# A nanobody against a BlaI/MecI/CopY family regulator

The target, a BlaI/MecI/CopY family transcriptional regulator from Massilistercora timonensis (possibly a single domain of it): MRKLTQKQLEVMKVLWDHNKPMISSEIEKSNPSFNTNTVQTCLRELLKKDYIQVADIVYSGTVLTRSYLPTFTKTEYLEEACNDIMGNGHDSFSLCASLIKEQTNMDDLAELEKMIEKRKLELKHD

The starting nanobody: QVQLQESGGGLVQAGGSLRLSCAASGNVDTRYLTGWYRQAPGKEREFVAAISRRGNAYYADSVKGRFTISRDNAKNTVYLQMNSLKPEDTAVYYCASNGLEYWGQGTQVTVSS

Residues are numbered sequentially along each chain, not by an antibody scheme. All structures and outcomes described here were predicted by computation, and none was measured in an experiment.

The site centred on the target's strands, around Gln53 to Tyr59 and Leu69 to Pro70, flanked by loops and by a helix bearing Glu76. In the starting model, the nanobody's CDR1 lay against target Gln53, CDR3 against target Val54 to Ile57, and CDR2 reached from target Asn19 across to Glu76. The framework also took part, with Tyr37 hydrogen-bonded to the backbone of target Ala55 and Phe47 resting on target Pro21 and Leu69.

## CDR3 and the target strand

The first design carried Leu100Asn in CDR3, where the leucine had packed against target Val54, Ala55, Asp56 and Ile57. The modelled interface deteriorated sharply, and the nanobody could no longer be placed with confidence. Asparagine is close to leucine in size but polar, so this largely nonpolar stretch probably needed a hydrophobic partner.

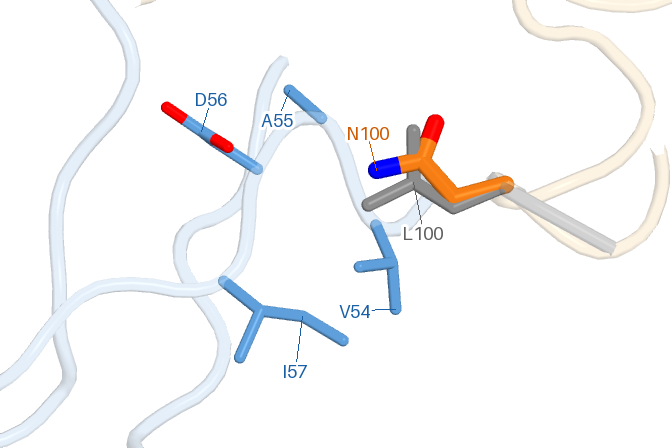
Leu100Asn, overlaid on the earlier pose beside target Val54 to Ile57, with the old side chain gray, the new one orange and target residues blue. Each close-up shows one of several predicted models, with close polar atoms joined by dashes; the text goes by what most predictions agree on, which may be fewer bonds.

The next design combined Tyr32Phe, Tyr58His and Leu100Arg. Tyr32 had touched target Gln53, and Leu100 the strand just described. Tyr58 had rested on target Asn19, Leu69 and Pro70, hydrogen-bonding to the Pro70 backbone. The predicted effect was strongly negative, with no reliable binding mode. Putting a charge in place of Leu100 was a plausible cause, though any of the three replacements could have contributed.

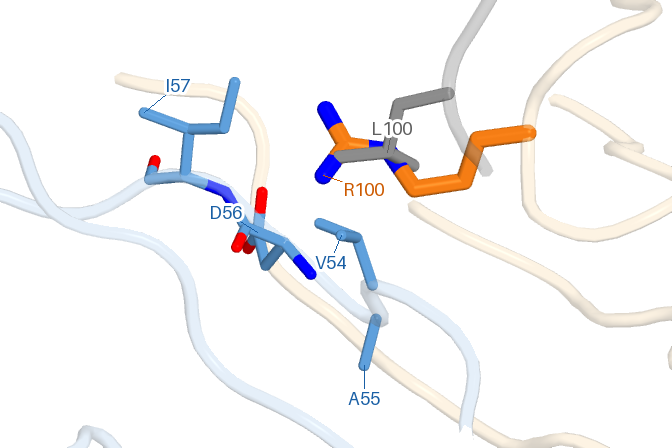
Leu100Arg beside target Val54, Ala55, Asp56 and Ile57.

Leu100Thr, tried alone, put a short, branched side chain where leucine had covered target Val54 to Ile57. Compared with the start, still the best design so far, the modelled interface deteriorated badly. Again no trustworthy pose emerged. Threonine's methyl group apparently could not stand in for leucine's longer hydrocarbon side chain.

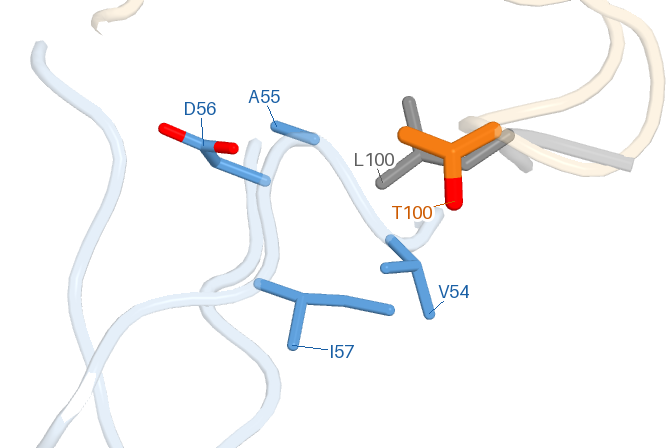
Leu100Thr, overlaid on the earlier pose beside target Val54 to Ile57.

## CDR2 and the surface near target Glu76

Asn56Gly removed a CDR2 side chain that had packed on target Thr73 and hydrogen-bonded to Glu76. The modelled interface improved, and this became the best design so far. Gly56 bonded to Glu76 through its backbone, binder Ser52 gained a hydrogen bond to the same glutamate, and Tyr58 reached target Phe72 and Thr73. Glycine may have let the loop settle closer. That seemed to outweigh the loss of Arg54's salt bridge to Glu76 and of Leu33's backbone bond to target Gln53 and packing on target Ala55.

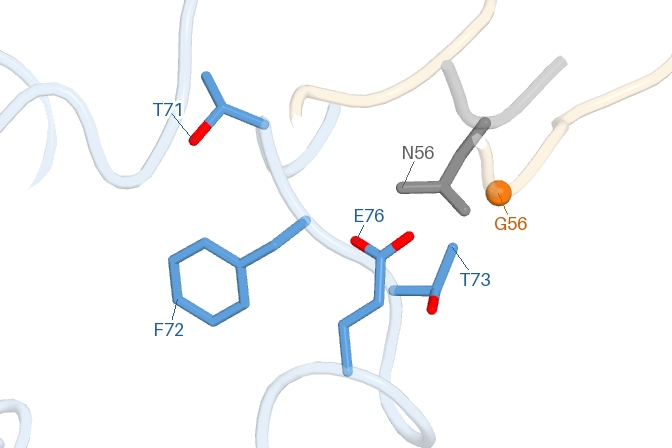
Asn56Gly with target Thr71, Phe72, Thr73 and Glu76.

On that background came Tyr32Asn, Ala57Gln and Tyr58His. Tyr32 had only grazed target Asp50 and Gln53, and Ala57 target Thr73, whereas Tyr58 had spanned target Asn19, Leu69, Pro70 and Thr73 and bonded to the Pro70 and Phe72 backbones. Together they had a negative predicted effect. His58 hydrogen-bonded to Asn19 and kept some packing, but lacked those backbone bonds, and Ser52 and Gly56 let go of Glu76. The group may have unseated CDR2.

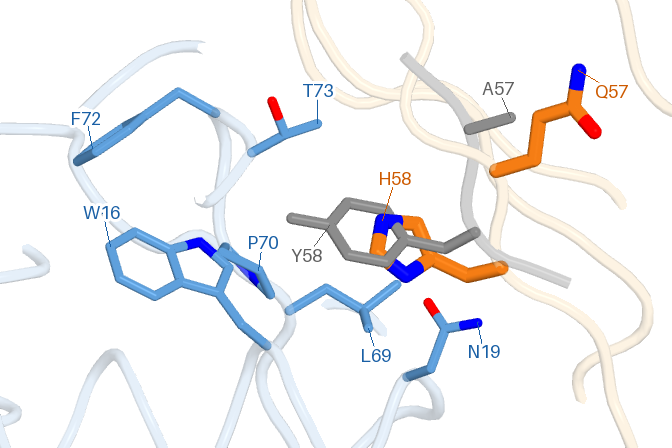
Tyr58His and Ala57Gln near target Asn19, Leu69, Pro70, Phe72 and Thr73.

Ser52Thr added a methyl group to the serine that hydrogen-bonded to target Glu76. The predicted effect was positive, and the replacement was carried forward. Thr52 kept the bond and also packed against target Thr71 and Phe72. The likely benefit was extra contact at no cost to an existing polar interaction.

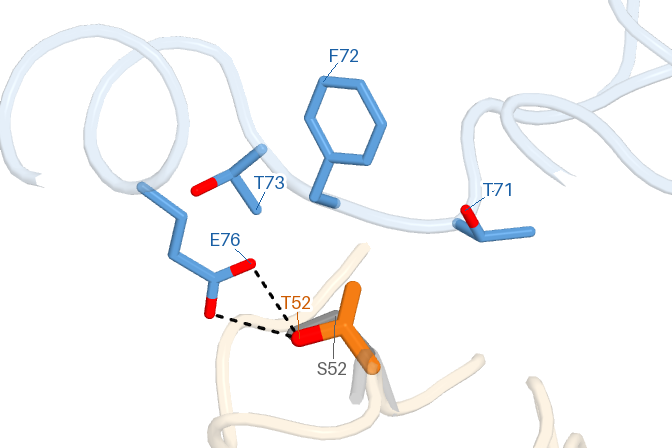
Ser52Thr with target Thr71, Phe72, Thr73 and Glu76.

## CDR1 and its neighbours

Leu33Lys, Arg53Leu and Ala57Pro were tried together. Leu33 had packed on target Gln53 and Leu69, while Arg53 and Ala57 had just brushed target Thr71 and Thr73, respectively. The modelled interface deteriorated severely. Lys33 formed a salt bridge with target Asp50 but left Leu69, and Tyr58 and Gly99 lost their hydrogen bonds to target Pro70 and Gln53. The new ion pair may have been poor compensation for hydrophobic packing, although the proline could also have strained CDR2.

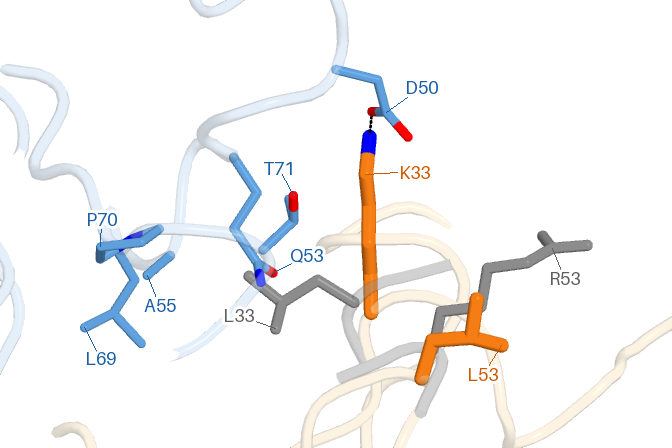
Leu33Lys and Arg53Leu near target Asp50, Gln53, Leu69 and Thr71.

Another design brought together Arg31Ile, Tyr32Leu and Asn98His. Arg31 had made no lasting contact, Tyr32 had skimmed target Asp50 and Gln53, and Asn98 had scarcely reached Gln53. This time the modelled interface improved, and all three were kept. Leu32 packed on target Asp50 and Thr71, while Ile31 and His98 remained as peripheral as their predecessors. Some packing elsewhere was lost, including that of Leu33 on Gln53. Leucine's fit offered the most visible explanation, but no design separated the three.

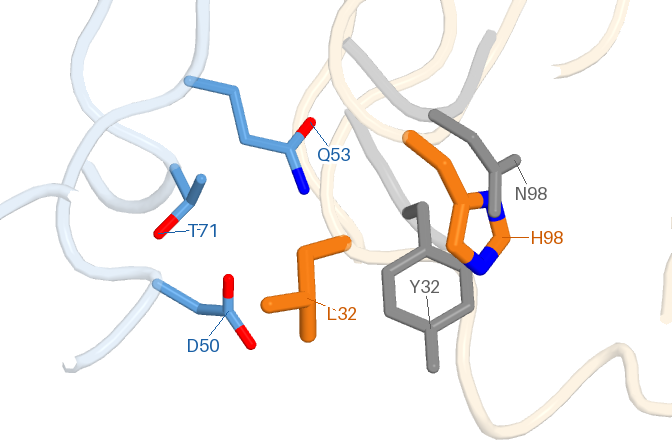
Tyr32Leu and Asn98His with target Asp50, Gln53 and Thr71.

Leu33Ser shortened the side chain that now rested on target Leu69 alone. The predicted effect was large and negative. Ser33 hydrogen-bonded to target Gln53, but the Leu69 contact vanished, as did the bond from Tyr58 to the target's Pro70 backbone. Leu33 therefore seemed to help seat Tyr58 as well as covering a nonpolar spot.

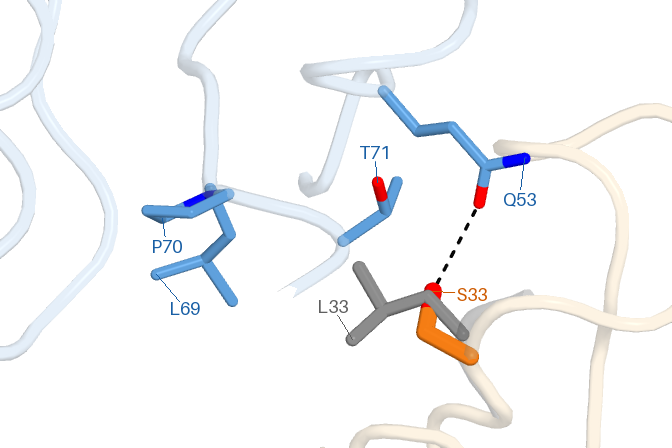
Leu33Ser with target Gln53, Leu69, Pro70 and Thr71.

## Along the CDR2 and CDR3 loops

Arg54Lys exchanged one positive side chain for another, at a position that had packed on target Glu76 and formed a salt bridge with Glu79. The predicted effect was neutral, and arginine stayed. Lys54 kept the packing without the bridge, suggesting that this ion pair was worth little, as is common where water competes for charges.

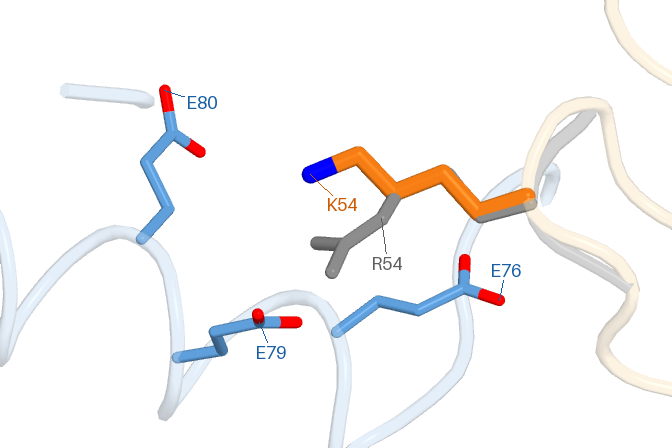
Arg54Lys with target Glu76, Glu79 and Glu80.

Tyr59Phe took the hydroxyl off a binder residue in only glancing contact with target Asn19 and Lys20. The modelled interface was essentially unchanged, so the replacement was not adopted. Phe59 was equally distant, and the hydroxyl had presumably done little for the interface.

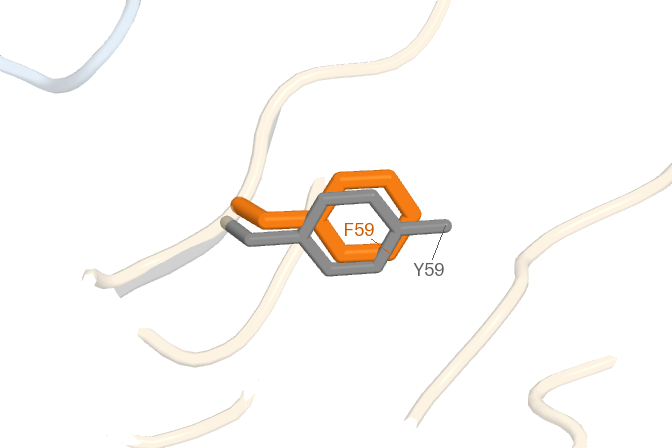
Tyr59Phe on the nanobody, with no target residue near enough to be drawn.

In CDR3, Gly99Ser added a side chain where the backbone had hydrogen-bonded to target Gln53. The design fared about as well as the best design so far, which remained in place. Ser99 packed on target Val54 and bonded to its backbone, and Leu33 regained contact with Gln53. One hydrogen bond had apparently been traded for another of similar value.

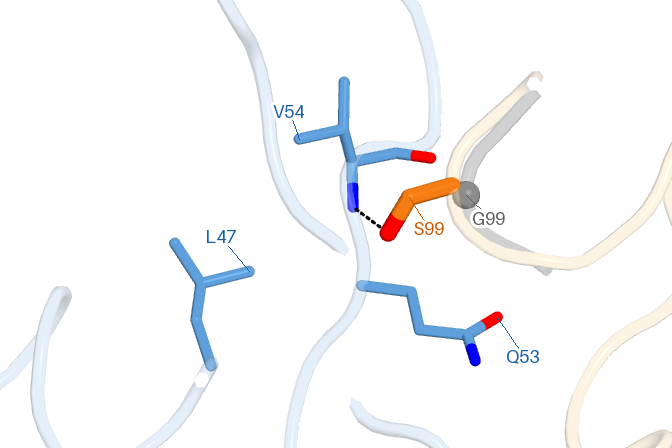
Gly99Ser with target Leu47, Gln53 and Val54.

Gly55Ala placed a methyl group on a CDR2 residue at the fringe of target Glu76. It made no appreciable difference to the prediction, and glycine was retained. The alanine hardly met the target either, so it probably had nothing to gain or disturb.

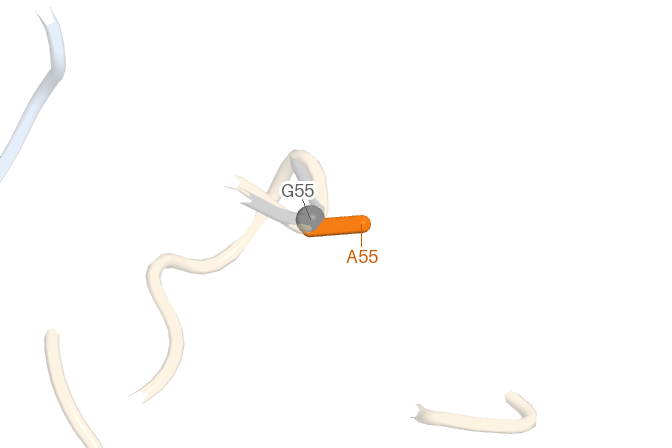
Gly55Ala on the nanobody, with no target residue close enough to appear.

## Around target Leu69 and Gln53

Tyr58Leu removed the ring that had covered target Asn19, Leu69 and Pro70, along with the hydroxyl available to bond to the Pro70 backbone. The modelled interface deteriorated. Leu58 reached only Leu69. Hydrophobicity alone seemed insufficient here, where tyrosine offered both a broad face and a polar tip.

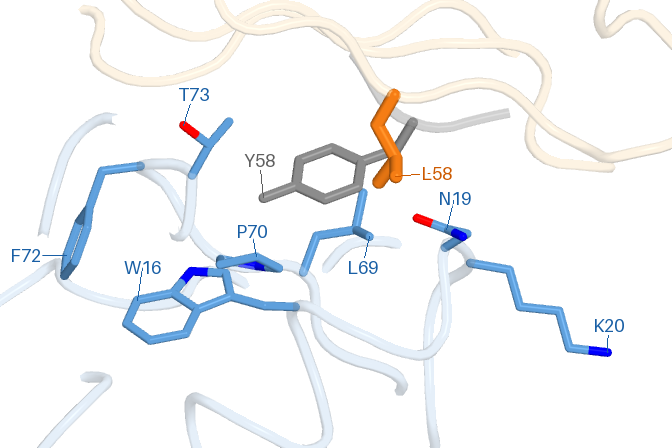
Tyr58Leu near target Asn19, Leu69, Pro70, Phe72 and Thr73.

Leu33Arg put a long, charged side chain in place of the leucine on target Leu69. A strongly negative effect was predicted. Arg33 made only faint contact with target Gln53, and Tyr58 again lost its bond to target Pro70. Since small serine and large arginine gave the same pattern, the missing nonpolar contact was a likelier cause than size.

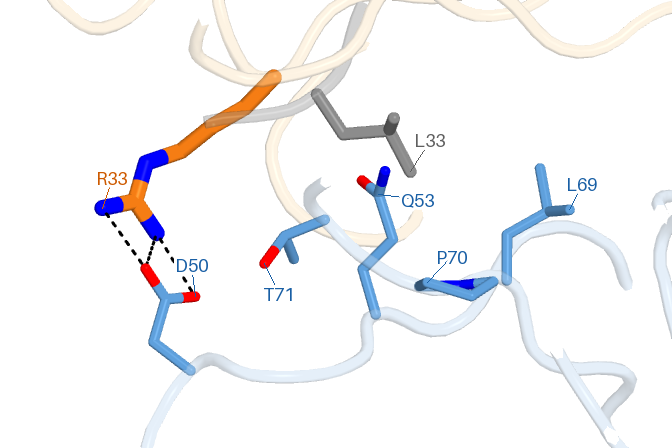
Leu33Arg with target Asp50, Gln53, Leu69, Pro70 and Thr71.

Leu33Gly, Tyr58Arg and Gly99Ser came as a set. Leu33 and Tyr58 had shared target Leu69, Tyr58 had also engaged target Asn19 and Pro70, and Gly99 had bonded to target Gln53. The modelled interface deteriorated drastically, leaving no dependable placement of the nanobody. Gly99Ser had been neutral alone, so suspicion fell on the two replacements that stripped the cover from Leu69.

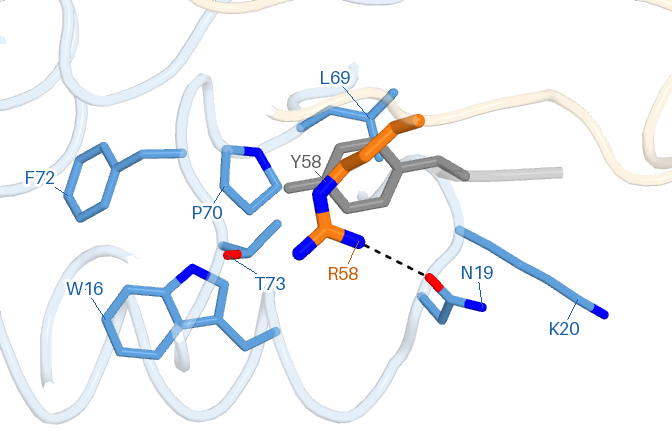
Tyr58Arg near target Asn19, Leu69, Pro70, Phe72 and Thr73.

Gly99Glu introduced an acid at the glycine whose backbone had bonded to target Gln53. The predicted effect was negligible, and the replacement was not kept. Glu99 packed on target Gln53 and Val54 and bonded to the Val54 backbone. Binder Leu33 gained target Thr71, while Leu100 lost Val54. As with serine, the contacts seemed to be redistributed without net benefit.

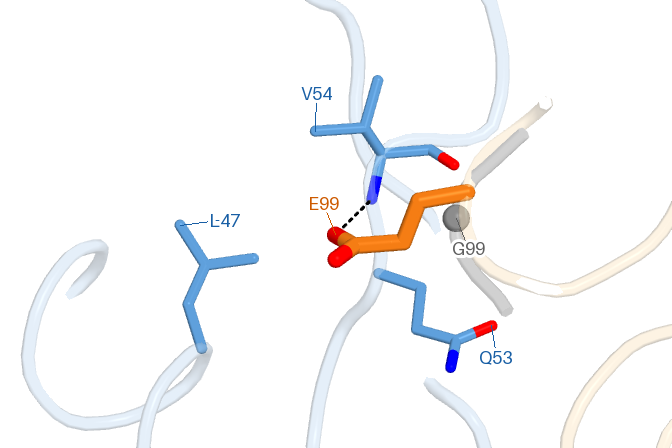
Gly99Glu with target Leu47, Gln53 and Val54.

Leu32Lys, Ala50Met and Arg54Phe changed two loops at once. Leu32 had packed on target Asp50 and Thr71, Ala50 had lain at the edge of target Leu69, and Arg54 had met target Glu76 and Glu79. Their joint predicted effect was negative. Met50 gained packing on Leu69, but Lys32 kept only Thr71, and Phe54 touched Glu76 with no salt bridge to Glu79. Losing that bridge had been harmless with lysine at 54, so removing the charge altogether or disturbing position 32 might have mattered more. The contacts did not settle it.

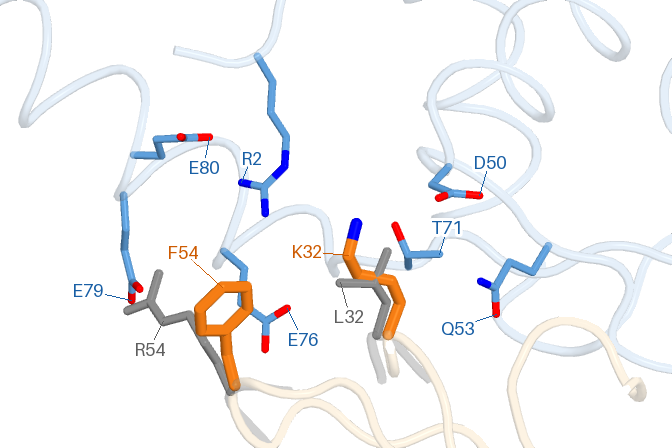
Leu32Lys and Arg54Phe near target Asp50, Thr71, Glu76 and Glu79.

Leu33Ile, Thr52Gly and Tyr58Phe were also combined. Leu33 had rested on target Leu69, Thr52 had packed on target Thr71 and Phe72 and bonded to Glu76, and Tyr58 had covered target Asn19, Leu69 and Pro70 while bonding to the Pro70 backbone. The modelled interface deteriorated. Ile33 and Phe58 preserved the packing at their positions, but the Pro70 bond was gone, Gly52 gave up nearly all of threonine's contacts, and Gly99 lost its bond to target Gln53. These losses probably cost more than new packing on Gln53 by Leu32 and Ile33 returned.

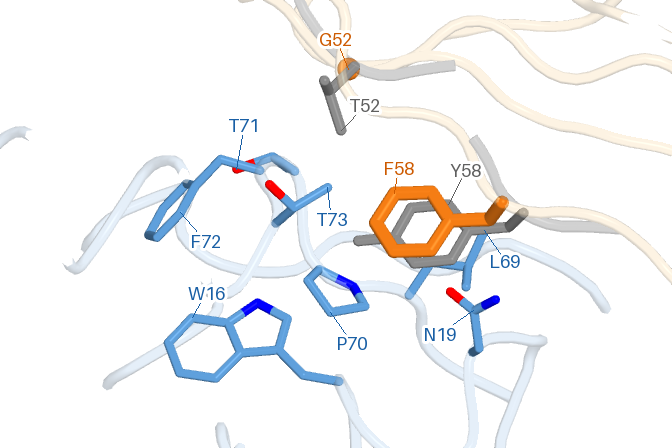
Tyr58Phe and Thr52Gly near target Asn19, Leu69, Pro70, Thr71 and Phe72.

## The whole complex

The best design overall carried Arg31Ile, Tyr32Leu, Ser52Thr, Asn56Gly and Asn98His. Its modelled interface was greatly improved over the start and was predicted with confidence.

Its sequence: QVQLQESGGGLVQAGGSLRLSCAASGNVDTILLTGWYRQAPGKEREFVAAITRRGGAYYADSVKGRFTISRDNAKNTVYLQMNSLKPEDTAVYYCASHGLEYWGQGTQVTVSS

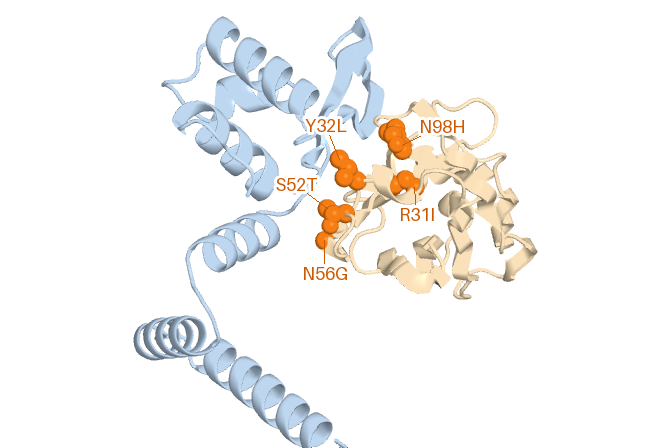
The final complex, with the target pale blue, the nanobody pale orange and side chains that differ from the start shown as orange spheres.

## What this target wants from a binder

The predictions favored hydrophobic cover in two places: leucine at binder position 100 along target Val54 to Ile57, and leucine at 33 on target Leu69. Every design with a polar or charged residue at either position fared far worse, even when a new hydrogen bond or salt bridge formed. At 58 they favored tyrosine, whose ring shared Leu69 and whose hydroxyl could reach the target's Pro70 backbone.

Near target Glu76, the preferred arrangement was threonine at binder position 52, supplying a hydroxyl and packing, with glycine at 56 bonding through its backbone. Leucine at 32 sat on target Asp50 and Thr71, though its benefit was only seen together with Ile31 and His98. Framework residues Tyr37, Glu44, Phe47 and Asp61 also contacted the target in the final model, but were never varied.

Binder positions 54, 55, 59 and 99 tolerated the single replacements tried without a predicted gain. Overall, the predictions favored small adjustments that added fit around the existing contacts, and disfavored trading the nonpolar packing of Leu33, Tyr58 or Leu100 for new polar interactions.